# Recognizing a DUF3788 domain with a nanobody

The site on this DUF3788 domain-containing protein poses a problem of mixed chemistry. Aromatic and aliphatic side chains lie among charged groups and stretches of accessible backbone, so a binder must cover nonpolar surface while compensating any polar groups it takes out of water.

Target sequence: MLTVIGTKAALWSEFRTYLATHYDHEPNLSIGKKEHDWTIRYRKSGKTLVTLSPEKNGFCVLVVLGKDEVTRAVEADLNPYVKHIFETAKQYHDGRWLWIRPRNKKDIESIKTLLRVKKRPKMTSEK

Starting nanobody (VHH): QVQLQESGGGLVQPGGSLRLSCAASGRTDGIAIMSWFRQAPGKEREFVAVAAIILDRTFYADSVQGRFTVSRDDAKNTVYLQMNSLKPEDTAVYYCAISQFGSSNRLKFYWGQGTQVTVSA

Every structure and binding effect described here is a computational prediction, not a measurement. In each round, a script makes substitutions in the working design, the best binder so far. Residues are numbered sequentially along each chain, not by an antibody scheme.

## CDR3 and its CDR1 neighbors

Round 1 changes Ser103 to Asp and Asn105 to Gln in CDR3, which in this model appears to improve binding. Position 103 only grazes target Lys56, before and after. Gln105 keeps a main-chain hydrogen bond to that lysine but gives up the other contacts of Asn105, including those with target Glu55. The contacts do not explain the gain, although Asp103 may attract the lysine at a distance. Both substitutions are carried forward.

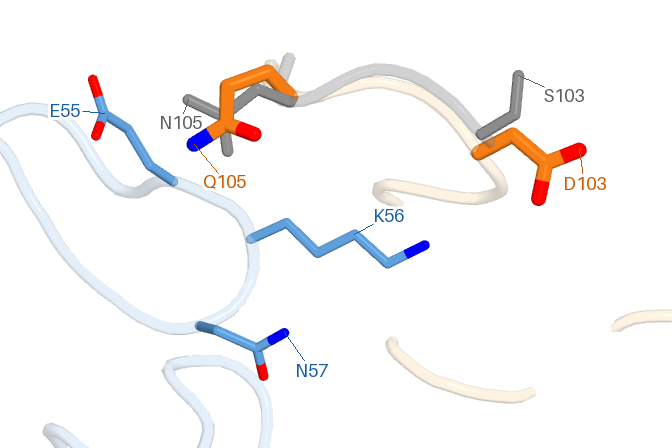
Ser103 to Asp and Asn105 to Gln near target Glu55 and Lys56, with old side chains gray, new ones orange and target residues blue. Each close-up shows one of several predicted models, with close polar atoms joined by dashes; some don't hold up in repeat predictions, and the text doesn't count them.

The round 2 variant, with Ile33 to Gly in CDR1 and Ser99 to Trp and Leu107 to Met in CDR3, is predicted to bind less strongly. Gly33 abandons the packing against target Leu29 and Trp38, which Trp99 takes up at the cost of the serine's hydrogen bond to Trp38. Met107 keeps contact with target Pro54 but loses Trp38. The added bulk apparently does not repay these losses.

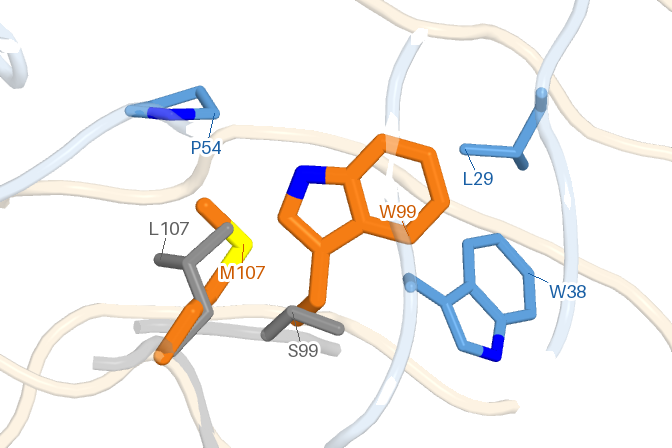
Ser99 to Trp and Leu107 to Met beside target Leu29, Trp38 and Pro54.

With Ile31 to Leu in CDR1 and Asp103 to His and Phe109 to Trp in CDR3, the round 3 binder is predicted to fall far short of the working design. Binder positions 31 and 103 make only glancing contacts beforehand, whereas Phe109 rests on target Glu35, His36 and Trp38. The variant cannot be placed reliably on the target, and no single substitution can be blamed.

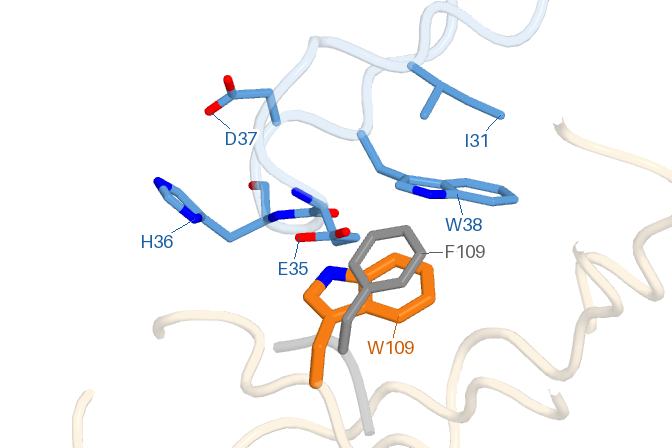
Phe109 to Trp beside target Glu35, His36 and Trp38.

## CDR2 and the surrounding loops

Round 4 changes Ile54 to Glu in CDR2, and the computed effect on binding is strongly negative. Ile54 lies against target Val4 and Pro54, with its backbone hydrogen-bonded to target Trp12. No dependable complex emerges with glutamate, plausibly because a carboxylate is costly to desolvate among nonpolar neighbors.

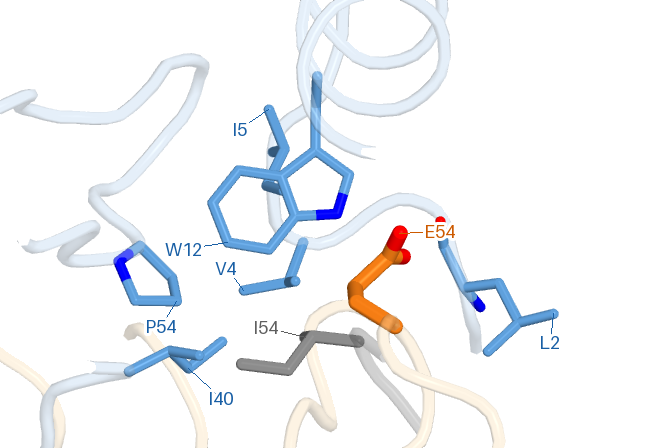
Ile54 to Glu among target Val4, Trp12 and Pro54.

For the round 5 binder, carrying Leu55 to Ile in CDR2 and Phe109 to Leu in CDR3, predicted association is less favorable than for the working design. Leu55 contacts target Arg16 and Ile40, and its backbone hydrogen-bonds to the arginine. The variant's geometry is uncertain, but either the shifted branching at 55 or the loss of a ring beside target His36 and Trp38 could loosen the fit.

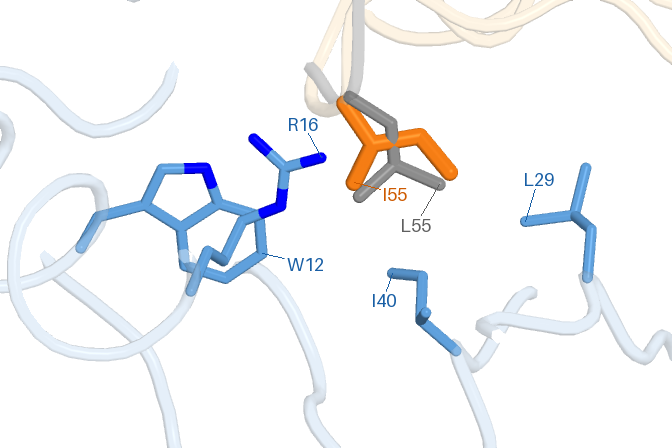
Leu55 to Ile near target Arg16 and Ile40.

In round 6, Ile33 to Leu in CDR1 and Ser104 to Trp in CDR3 appear to leave the modelled nanobody much worse at binding. The first reshapes a side chain resting on target Leu29 and Trp38, and the second puts an indole where serine only brushes target Lys56. Without a credible bound structure, the cause remains open.

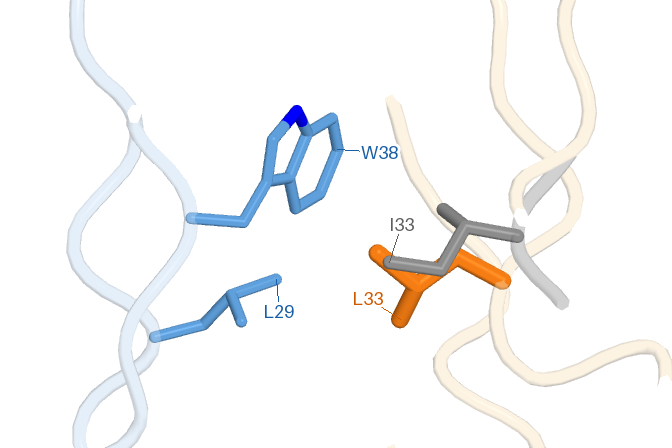
Ile33 to Leu beside target Leu29 and Trp38.

The round 7 variant, with Val50 to Leu in CDR2 and Phe101 to Val in CDR3, is expected to bind far less strongly. In the working design, Val50 meets target Leu29, while Phe101 spans target Val4, Pro54, Glu55 and Lys56. Crowding at one site and lost coverage at the other are both possible, but the new contacts cannot be assigned.

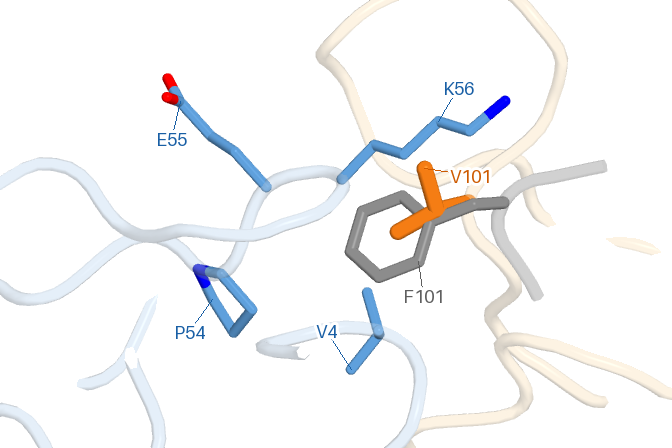
Phe101 to Val near target Val4, Pro54, Glu55 and Lys56.

With Gly30 to Asp in CDR1 and Arg57 to Tyr in CDR2, the round 8 binder is predicted to underperform the working design. Gly30 scarcely reaches target Val4, but Arg57 forms a salt bridge with target Glu26 and leans on Pro27. Tyrosine cannot supply that charge, a plausible liability, although the variant's placement is unresolved.

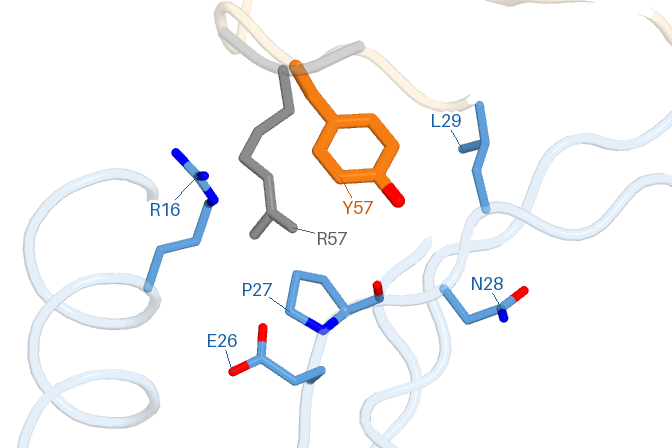
Arg57 to Tyr, laid onto the earlier design's pose, near target Glu26 and Pro27.

Round 9 pairs Leu55 to Tyr in CDR2 with Arg106 to Ala in CDR3, and computed binding falls sharply. Alanine cannot keep the salt bridge from Arg106 to target Asp37, and tyrosine may be too large for the space beside target Arg16 and Ile40. No trustworthy structure separates these explanations.

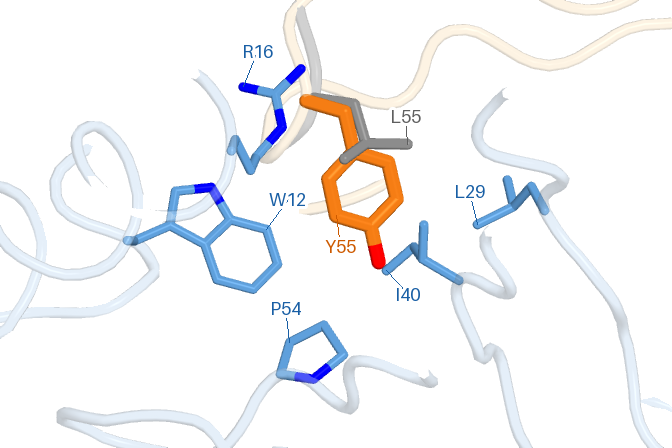
Leu55 to Tyr, laid onto the earlier design's pose, near target Trp12, Arg16 and Ile40.

## Around target Trp38 and the N-terminal segment

For the round 10 binder, carrying Leu107 to Ser in CDR3, predicted association is favored over the working design. Leucine's packing against target Trp38 and Pro54 gives way to a hydrogen bond with Trp38, suggesting that a small polar group suits this spot. Binder Ala32 also trades target Val4 for Met1 and Trp38, while binder Leu55 loses its hydrogen bond to target Arg16. Ser107 is retained.

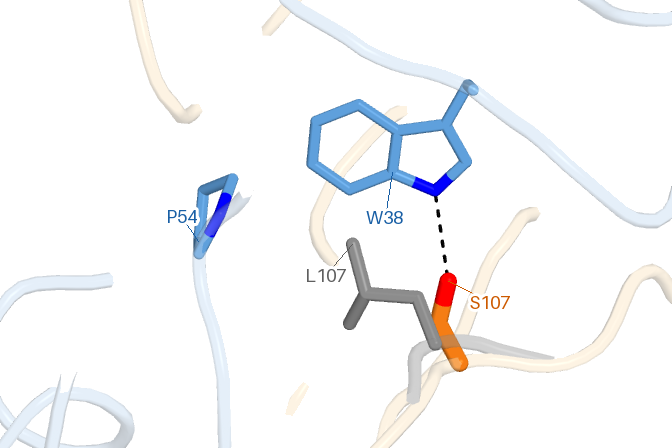
Leu107 to Ser beside target Trp38 and Pro54.

In round 11, Phe101 to Thr, Asp103 to Lys and Phe109 to Trp, all in CDR3, appear to make the modelled binding much stronger. The nanobody shifts on the target. Thr101 covers less surface than phenylalanine, but its backbone hydrogen-bonds to target Trp38. Position 103, formerly peripheral, now lies against target Asp37 and Thr39 and bonds through its backbone to Trp38 and Ser53. Trp109 keeps the packing against target His36 and Trp38 and adds a hydrogen bond to the His36 backbone.

In CDR1, Gly30 now pairs with the main chain of target Leu2 and Val4. All three substitutions are carried forward, and the credit belongs to the set, especially as Trp109 also occurs in the unfavorable round 3 variant.

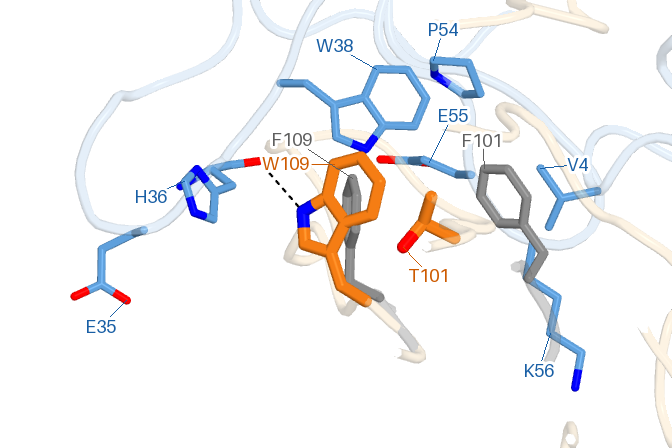
Phe101 to Thr and Phe109 to Trp, with the old binder laid onto the new pose, near target His36, Trp38 and Glu55.

The round 12 variant, Ser99 to Asn in CDR3, is expected to bind much less strongly. Ser99 both touches and hydrogen-bonds to target Trp38. Asparagine is also polar, but it yields no reliable complex, perhaps because its larger amide cannot reproduce the hydroxyl's geometry.

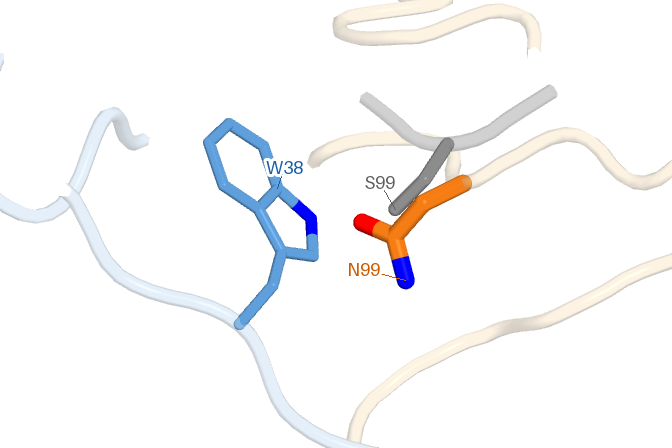
Ser99 to Asn beside target Trp38.

With Ile33 to Pro in CDR1, the round 13 binder is predicted to trail the working design by a wide margin. Ile33 supplies nonpolar contact with target Trp38. Proline shortens that reach, removes a backbone NH and restricts the loop, any of which might explain why no clear binding mode is found.

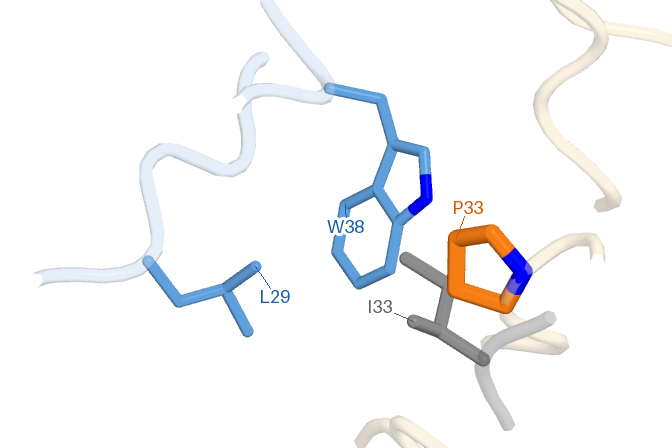
Ile33 to Pro near target Leu29 and Trp38.

Round 14 combines Ile54 to Leu in CDR2 with Gln100 to Phe and Ser107 to Tyr in CDR3, and the computed outcome for binding is strongly negative. Leu54 preserves much of the isoleucine's packing, but Phe100 loses the glutamine's contact with target Val4. Tyr107 exchanges the serine's hydrogen bonds to target Trp38 for bonding to the Pro54 backbone. Binder Gly30 also loses its main-chain pairing, so the disturbance seems to spread beyond the substituted sites.

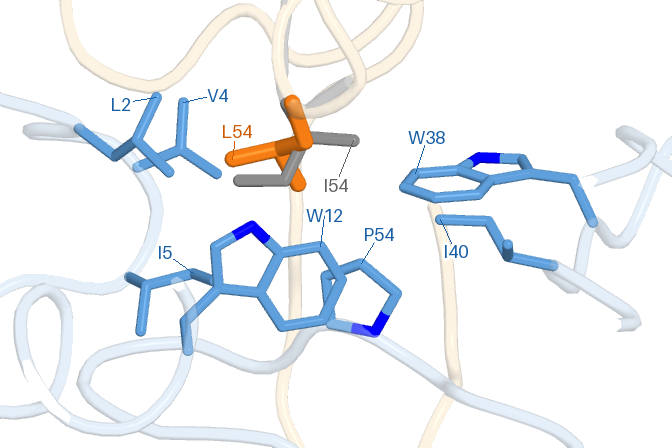
Ile54 to Leu among target Val4, Ile5, Trp12 and Pro54.

For the round 15 binder, carrying Ser107 to Arg in CDR3, predicted association is strongly disfavored relative to the working design. Locally the arginine looks attractive, adding a salt bridge with target Asp37 and hydrogen bonds to Ser53 and the Pro54 backbone. However, the hydrogen bond to the target Trp38 side chain disappears, the nanobody shifts, and its Gly30 no longer pairs with target Leu2 and Val4. The local gains apparently cost more across the interface than they return.

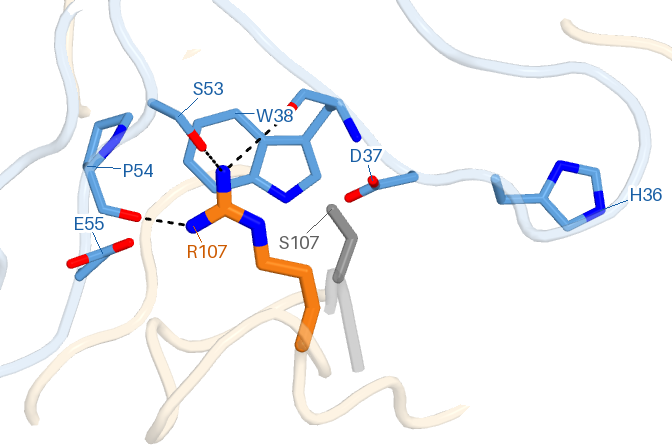
Ser107 to Arg near target Asp37, Trp38, Ser53 and Pro54.

## The interface as a whole

The best design is that of round 11, which has a confidently modelled interface and is predicted to bind far better than the starting nanobody. It carries Phe101 to Thr, Ser103 to Lys, Asn105 to Gln, Leu107 to Ser and Phe109 to Trp.

Final sequence: QVQLQESGGGLVQPGGSLRLSCAASGRTDGIAIMSWFRQAPGKEREFVAVAAIILDRTFYADSVQGRFTVSRDDAKNTVYLQMNSLKPEDTAVYYCAISQTGKSQRSKWYWGQGTQVTVSA

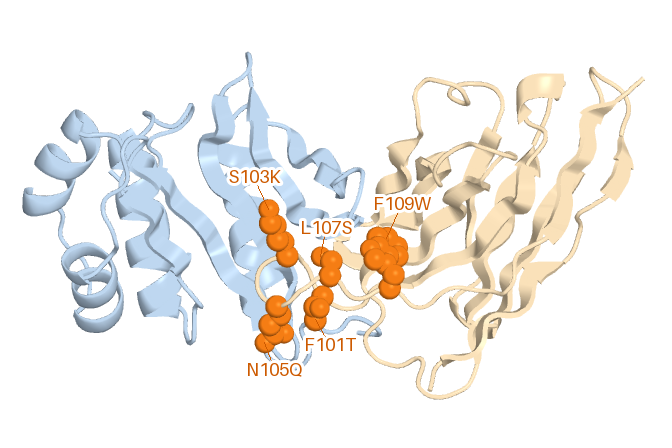
The whole final complex, with the target pale blue, the binder pale orange and side chains that differ from the start as orange spheres.

The predictions favor a binder that surrounds target Trp38 with an aliphatic side chain at 33, small hydroxyl residues at 99 and 107, and an aromatic ring at 109. Binder Thr101, Lys103 and Trp109 are favored as a set, in an arrangement where CDR3 hydrogen-bonds to the target strands and Gly30 pairs with the target's N-terminal backbone. In CDR2, the favored design keeps nonpolar Val50, Ile54, Leu55 and Phe59, along with Arg57 opposite target Glu26.

The clearest things to avoid in the binder are negative charge at 54, proline at 33, an amide at 99 and bulk at 107. Removing the charge at 57 is also suspect, though it is tested only in combination. The predictions favor close fit and preserved backbone pairing over extra contacts from a larger side chain.